The target is a DUF3868 domain-containing protein from Bacteroidales.

Target sequence: MRHLLLIMAIALLAVTSAHARKQSTTRNVRHATTALLQVGPSRDTIAVTDTAVRLSGYDKPLRATRESLFVTSSLDDTIRALRVKLDYYDMSGRRLHSRDVDITADIPPADTRCVDFKSWDTQKSFYYHLGPKPRRGTATPYKVEAHVVYVITDSR

Starting minibinder: MRYRILKARYDEDLDAFKLYVLDRRTRRIYLVVIKDGEPKVYFLDNFPNHGEYAEEEYPRDPEFDRVIRIAYRRYLRRRR

A model of the two together, with the target as the first chain:
């Protein structure tokens, strides 16, 4: 009998299931909690470091109030939400701002979607260095780094 | 269909129509910039720390050209 292996497997499953079912935290969990409370498939919160879910193509047009990026998933389940950490730097590498954003999404397995979110630069004091440059004015160019903190998926 | 438009918008600062096109086979994204009816094509790099958009040769695949032309005609009709 595989009692020790079964007990360890059950304990691991119980911890992850209990974590998913009991986890109730800030805005990301609010989205996940809502999804878990709805009739439908189970929801999982997956902490990713960047290998299974990639970000690319960040953009912020000069006059836009929203930023955008593409999310490419290698997961087997649909992504319903993701939390992204964004770090903004000036061209000398000094940090200008840092934040997390919660994004509702619909990203099928092995697919790519565009997501957008409100801009960090509400005063329009900056412009994305790879985007169009303002013809005149005092706007400062910025760089951005982003990575996925975690995603919320359908189970299977 | 191999190519899928992920996003389409007019960029008033460039005076150009922009298309973000997924190549489902390679999972790479093209940026197509159409200014005065002339398309230029770029691959999007990994997330922005990896540099600039490099201009690429316009793909020879007729399906790519068809997707771009259809999207551009729809844009032109809507701006009337």
């Amino acid at each position: 009998m595989r009692h020790l292996l079964l007990i360890m497997a059950i304990a691991l499953l119980a911890v992850t299931s209990a974590h998913a079912r009991k986890q109730s935290t800030t805005r990301n969990v609010r989205h996940a909690t809502t999804a878990l409370l709805q009739v439908g498939p189970s929801r999982d919160t997956i902490a990713v470091t960047d290998t299974a879910v990639r970000l690319s193509g960040y953009d912020k047009p000069l006059r836009a109030t929203r930023e955008s990026l593409f999310v490419t998933s290698s997961l087997d389940d649909t992504i319903r939400a993701l939390r992204v950490k964004l770090d903004y730097y000036d061209m000398s590498g000094r940090r200008l701002h840092s934040r997390d954003v919660d994004i509702t999404a619909d990203i099928p397995p092995a697919d790519t979607r565009c997501v957008d979110f409100k801009s960090w630069d509400t005063q329009k004091s900056f412009y994305y260095h790879l985007g169009p440059k303002p013809r005149r004015g005092t706007a400062t160019p910025y760089k951005v780094e982003a990575h996925v903190v975690y995603v919320i998926t359908d189970s299977r | 269909m191999r190519y899928r438009i992920l996003k389409a918008r007019y960029d008033e600062d460039l005076d150009a129509f922009k298309l973000y096109v997924l190549d489902r086979r390679t999972r790479r994204i093209y940026l197509v910039v159409i200014k005065d009816g002339e398309p230029k094509v770029y691959f999007l790099d990994n997330f922005p720390n990896h540099g600039e958009y490099a201009e690429e040769e316009y793909p020879r695949d007729p399906e790519f050209d068809r997707v771009i032309r259809i999207a551009y005609r729809r844009y032109l009709r809507r701006r009337r």

All structures and effects on binding here are computed, not measured, and rest on how a prediction model judged each interface.

The first mutant changed E to W at position 12, Y to M at 20 and E to F at 52. The binder's E12 had formed a salt bridge with the target's R63, Y20 had hydrogen bonded to D59 and rested on F70, and E52 had grazed L130. The set was expected to hurt badly. No reliable bound arrangement emerged, so the starting design remained the reference, the best so far. Giving up polar pairings may have contributed, but no single change could be blamed.

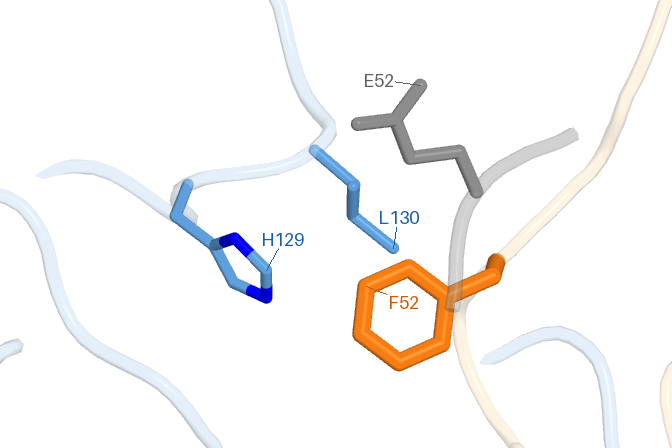
E to F at 52, overlaid on the earlier pose near the target's H129 and L130, with the old side chain gray, the new one orange and target residues blue. These views use one predicted model apiece and draw its polar contacts as dashes; the text follows the consensus of the predictions, so the two can differ.

Next came Y to W at position 20, R to Q at 27 and F to N at 47. Alongside Y20's contacts with D59 and F70, the binder's R27 had hydrogen bonded to the target's S74 and the backbone of S73, while F47 had nestled among L55, Y58 and V144 to A146. This mutant was expected to help greatly and became the reference.

In the shifted complex, W20 lay on the target's F70, Q27 hydrogen bonded to the side chain and backbone of T112, and N47 made only glancing contact. The target's D59 traded its salt bridge with the binder's K18 for bridges with K7 and R9. A broader ring and an amide able to both donate and accept hydrogen bonds plausibly suited this sheet, though the credit was shared.

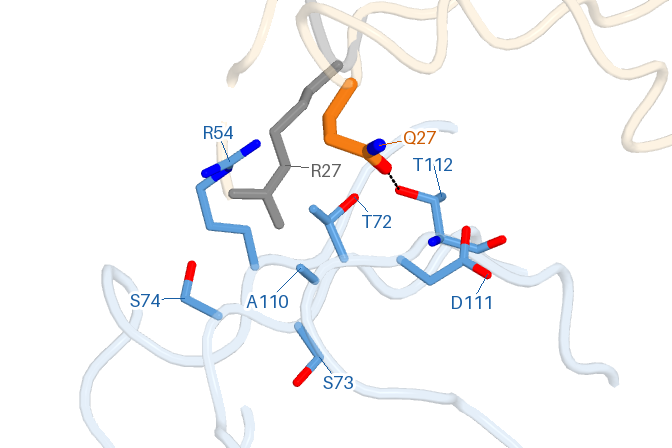
R to Q at 27, with the target's T72, S73, S74, D111 and T112.

The third mutant took W back to Y at position 20 and Q back to R at 27, and added L to R at 76. W20 had covered the target's F70, Q27 had engaged T72, D111 and T112, and L76 had sat away from the interface. These changes were expected to hurt severely. Y20 regained its bond to D59 and R27 reached for S73, while the binder's K7 lost its salt bridge. Since N47 was still present, the earlier gain probably depended on W20, Q27 or both, although R76 clouded the comparison.

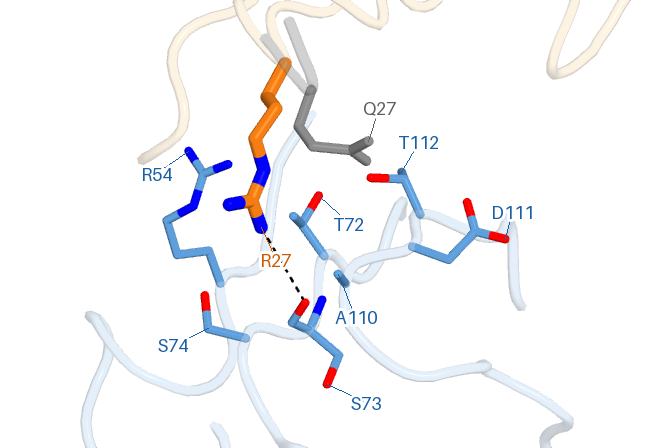
Q to R at 27, with the target's T72, S73, D111 and T112.

Position 7 was then changed alone, from K to R. The lysine had paired with the target's D59, hydrogen bonded to S68 and leaned on F70. Conservative as it looked, the change was expected to hurt a great deal. Arginine kept S68 and F70 but lost the salt bridge, suggesting that its wide, flat tip could not put the charge where lysine had.

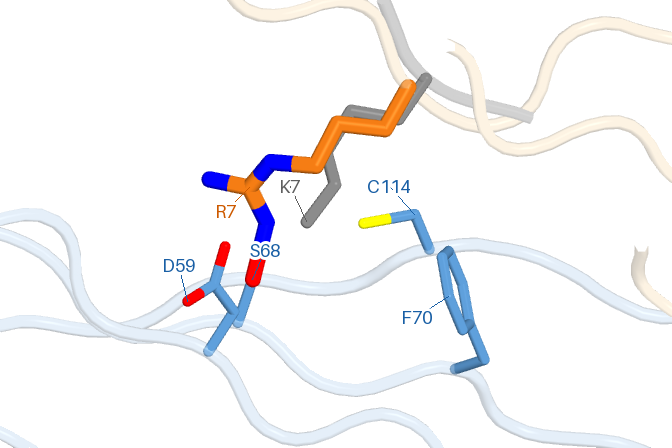
K to R at 7, with the target's D59, S68, F70 and C114.

H to D at position 50 replaced a loop residue that had brushed the target's G57, Y58 and Y128. It was expected to make little difference, and the reference stood. The aspartate found no lasting partner, and the histidine had apparently offered little to lose.

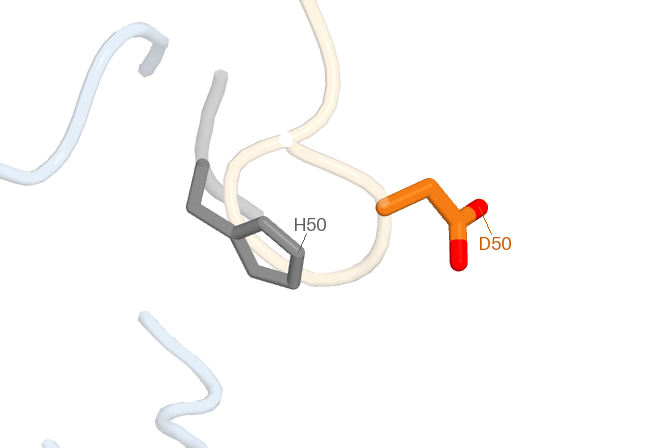
H to D at 50, with the old binder overlaid on the new pose and no target residue close enough to draw.

Another mutant changed Y to E at position 53, where the tyrosine had only skimmed the target's G57. This was expected to hurt. The glutamate made faint contact with L130 instead, which did not explain the result.

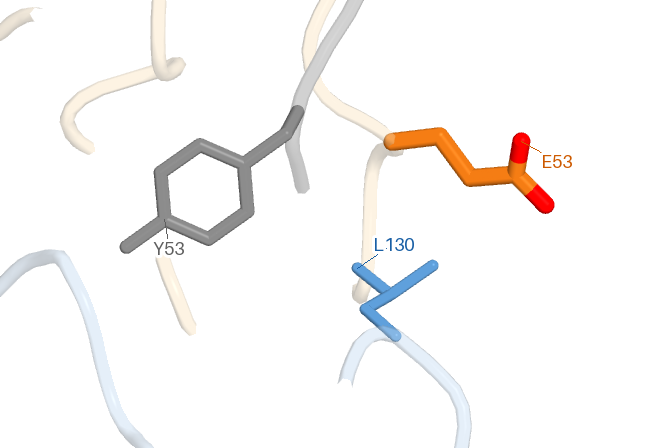
Y to E at 53 near the target's L130, with the old binder overlaid on the new pose.

At position 29, I to K replaced a side chain that had pressed against the target's F70. The mutant was expected to hurt heavily, and the model could not place it with confidence. A charged amine was probably a poor substitute for a branched hydrocarbon beside that ring.

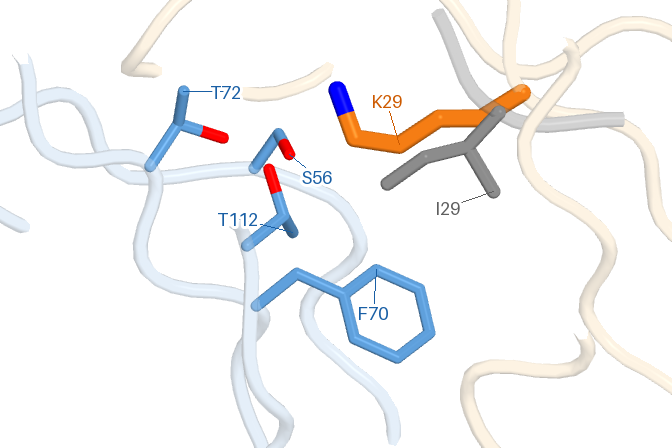
I to K at 29, with the target's S56, F70, T72 and T112.

K to R at position 7 returned, joined by L to I at 22 and L to F at 44. K7 had held the target's D59, S68 and F70, L22 had touched T112, and L44 had lain over S56 and G57. Again the changes were expected to hurt sharply. I22 kept T112 and F44 kept G57, but neither R7 nor the binder's R9 bridged to D59. The arginine at 7 could have accounted for the loss, given its showing alone.

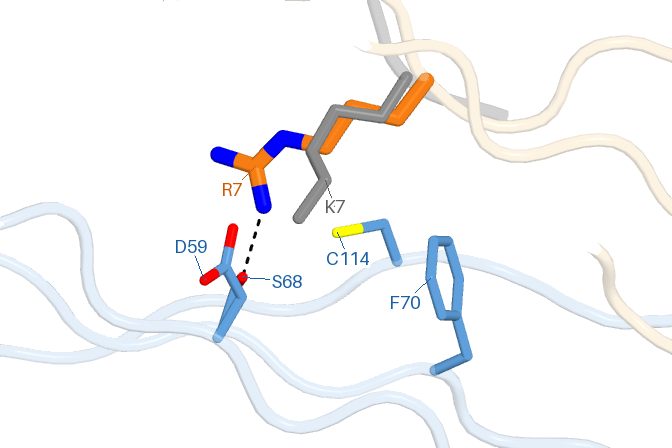
K to R at 7 in the combined mutant, with the target's D59, S68, F70 and C114.

The following mutant carried E to Q at position 12, I to M at 29 and L to M at 44. The old residues had met the target at R63, at F70, and at S56 and G57, respectively. Together the changes were expected to hurt considerably. Q12 stayed beside R63 with no charge to pair, and the methionines still reached F70 and G57. However, the binder moved, and its K7 and R9 both let go of D59. The lost salt bridges were a likely cause, though which change displaced the binder was unclear.

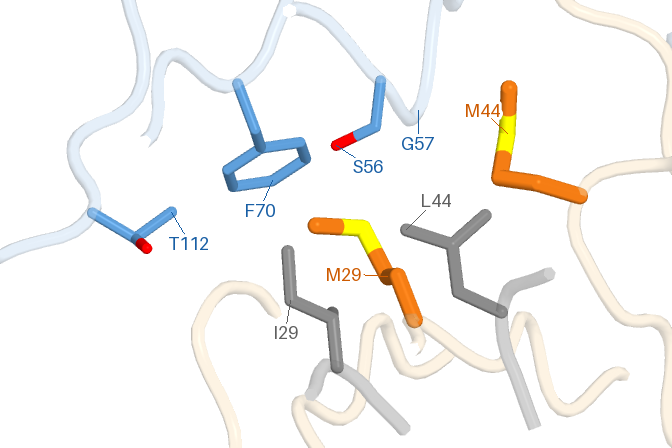
I to M at 29 and L to M at 44, with the target's S56, G57, F70 and T112.

L to N at position 22 swapped out the leucine that had rested against the target's T112. This was expected to neither help nor hurt, so it was not kept. The asparagine only just reached D111 and T112, implying that close nonpolar contact here was dispensable.

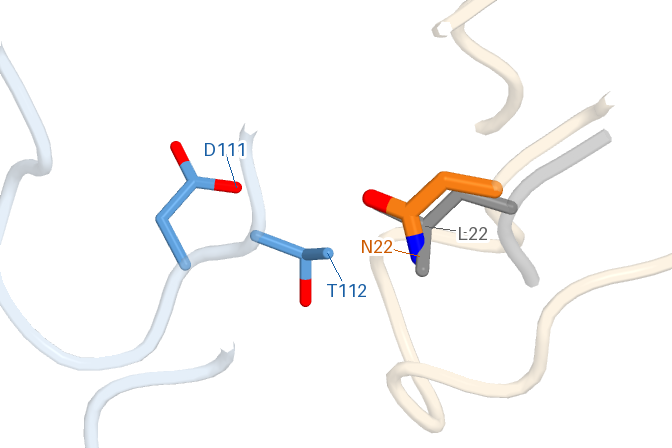
L to N at 22, with the target's D111 and T112.

Then came L to D at position 14, P to V at 48 and H to D at 50. L14 had lacked a consistent partner, P48 had lightly touched the target around L55 and A146, and H50 had brushed G57, Y58 and Y128. The combination was expected to help, and it became the new reference.

As the binder resettled, V48 formed a backbone hydrogen bond with the target's L55 and tucked against S56, Y58, L69 and A146. D14 met P132, and D50 hydrogen bonded to H129. Valine has the backbone NH that proline lacks, making it an appealing explanation, especially as the change at 50 had done little alone. Still, it was never tested separately.

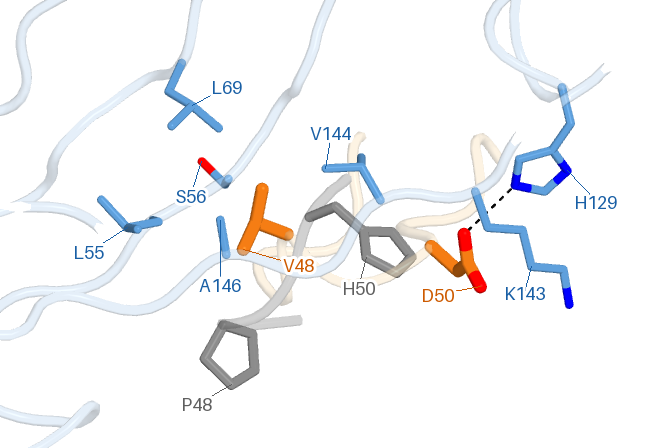
P to V at 48 and H to D at 50, with the target's L55, S56, L69, H129 and A146 and the old binder overlaid on the new pose.

I to R at position 29 revisited the isoleucine lying against the target's F70. It was expected to hurt. Arginine still touched the ring and added a hydrogen bond to S56, but the binder shifted and its L44 came off G57 and F70. As with lysine, a long, charged side chain seemed ill suited to this nonpolar cluster.

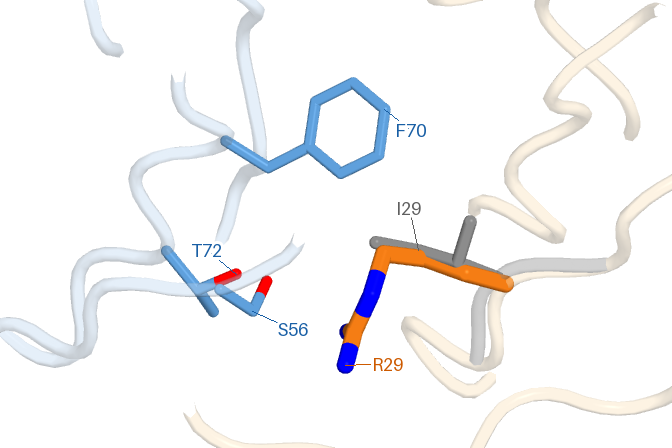
I to R at 29, with the target's S56, F70 and T72 and the old binder overlaid on the new pose.

In the binder's helix, E to D at position 63 shortened a residue with no regular contact with the target. No real effect was expected, and the reference stayed. The aspartate kept the same charge and likewise remained clear of the interface.

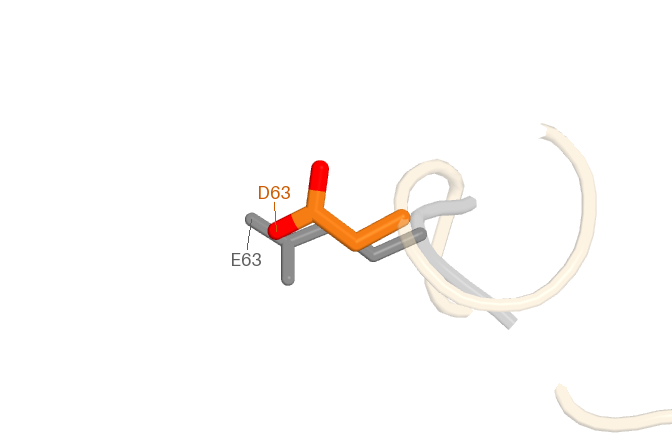
E to D at 63, with no target residue near enough to draw.

A further mutant combined K to N at position 7, W to M at 20 and D to Y at 45. K7 had engaged the target's D59, S68, F70 and C114, W20 had spanned D59 and F70, and D45 had grazed S56. This was expected to hurt substantially. N7 and Y45 found no stable partners, and M20 kept only F70. Thinning the contacts around D59 and F70 was the probable cost.

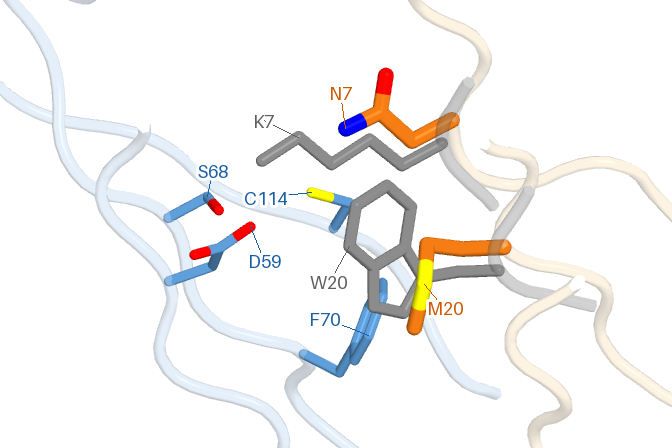
K to N at 7 and W to M at 20, with the target's D59, S68, F70 and C114.

L to D at position 6 was tried with W to S at 20 and Q to N at 27. L6 had lain across the target's F70 and T112, W20 across D59 and F70, and Q27 had touched D111 while bonding to T112. The mutant was expected to hurt markedly. N27 kept a bond to T112, but D6 and S20 retained only F70, and the binder's K7 slid off that ring. Small polar residues likely made a poor cover for an aromatic surface.

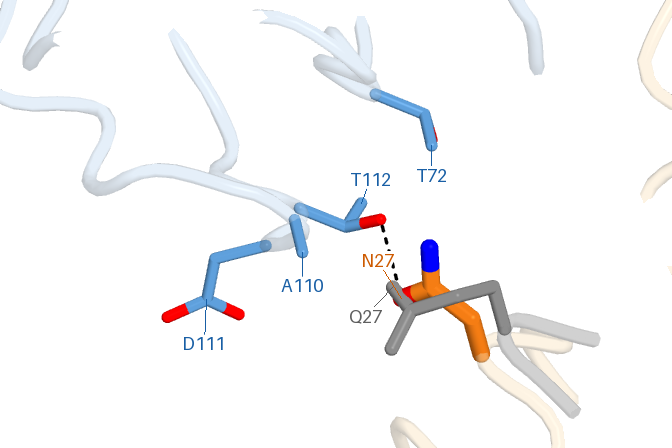
Q to N at 27, with the target's T72, D111 and T112.

Another set changed D to Y at position 11, D to R at 13 and I to L at 29. D11 had skimmed the target's P132, D13 had rested on it, and I29 had sat against F70. These were expected to hurt. Y11 gained a hydrogen bond to D59 and L29 kept F70, but R13 came close to the target's R135, and the binder's R9 lost its bridge to D59. Charge repulsion and competition for D59 may both have played a part.

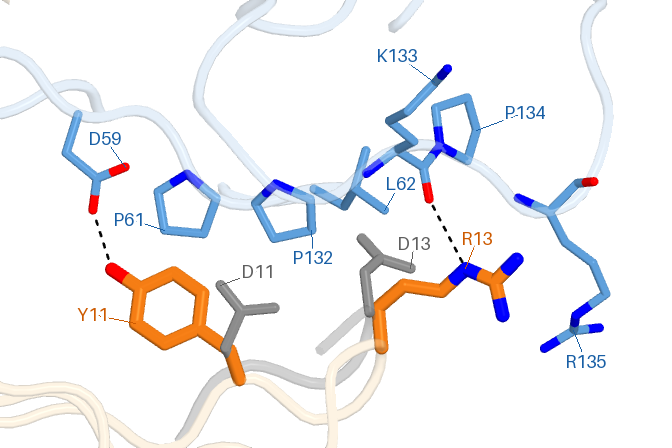
D to R at 13 and D to Y at 11, with the target's D59, P61, P132 and R135.

G to Q at position 51 added a side chain where the binder had hardly reached the target's Y128 and L130. The change was expected to help, and this mutant took over as the reference. With the binder repositioned, Q51 hydrogen bonded to Y128 and the backbone of G57 and Y58, and lay against L130. Its length and amide tip apparently let it use polar groups that glycine could not reach.

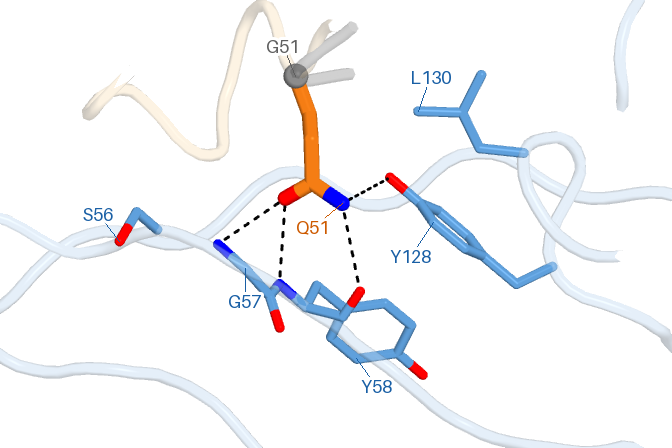
G to Q at 51, with the target's G57, Y58, Y128 and L130.

K to Q at position 7 removed the charge from the residue contacting the target's D59, S68, F70 and C114. It was expected to hurt, leaving the reference in place. Glutamine kept only C114. Like arginine and asparagine, it made no salt bridge to D59, pointing to a need for both lysine's charge and its shape.

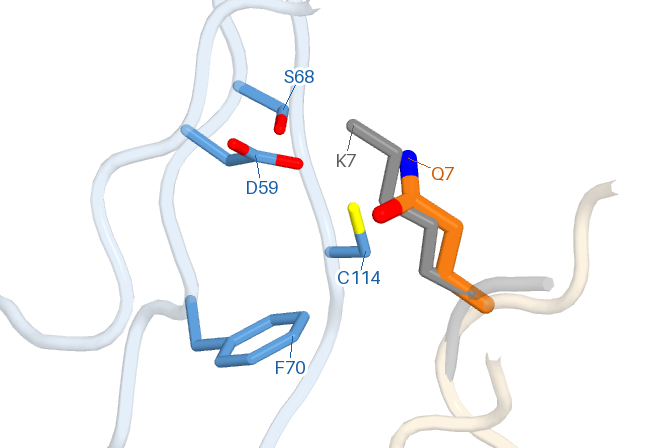
K to Q at 7, with the target's D59, S68, F70 and C114.

The best design overall was therefore the one that gained Q51. It also carried D14, W20, Q27, N47, V48 and D50, and was predicted to bind far better than the starting design.

Final sequence: MRYRILKARYDEDDDAFKLWVLDRRTQRIYLVVIKDGEPKVYFLDNNVNDQEYAEEEYPRDPEFDRVIRIAYRRYLRRRR

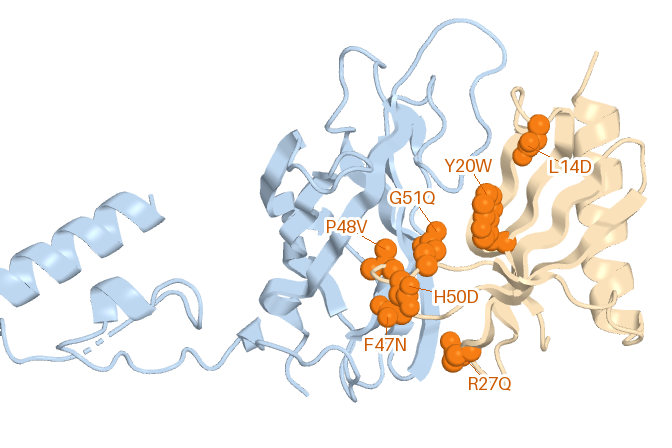
The final complex, with the target pale blue, the binder pale orange and side chains that differ from the start as orange spheres.

For this target, the predictions favored surrounding F70 with nonpolar binder side chains: L6, W20, I29 and L44. They favored lysine specifically at 7, sharing the target's D59 with R9, and glutamine at 27 to hydrogen bond with T112. At the edges, the binder's R4 and E12 paired with the target's D111 and R63, while valine at 48 and glutamine at 51 reached the target's backbone from L55 to Y58.

Binder positions 22 and 63, and 50 when changed alone, tolerated the substitutions tried. The predictions argued against replacing K7, putting a positive charge at 29 or putting glutamate at 53. Less directly, from combined changes, they discouraged shrinking W20 or bringing a positive charge near the target's R135.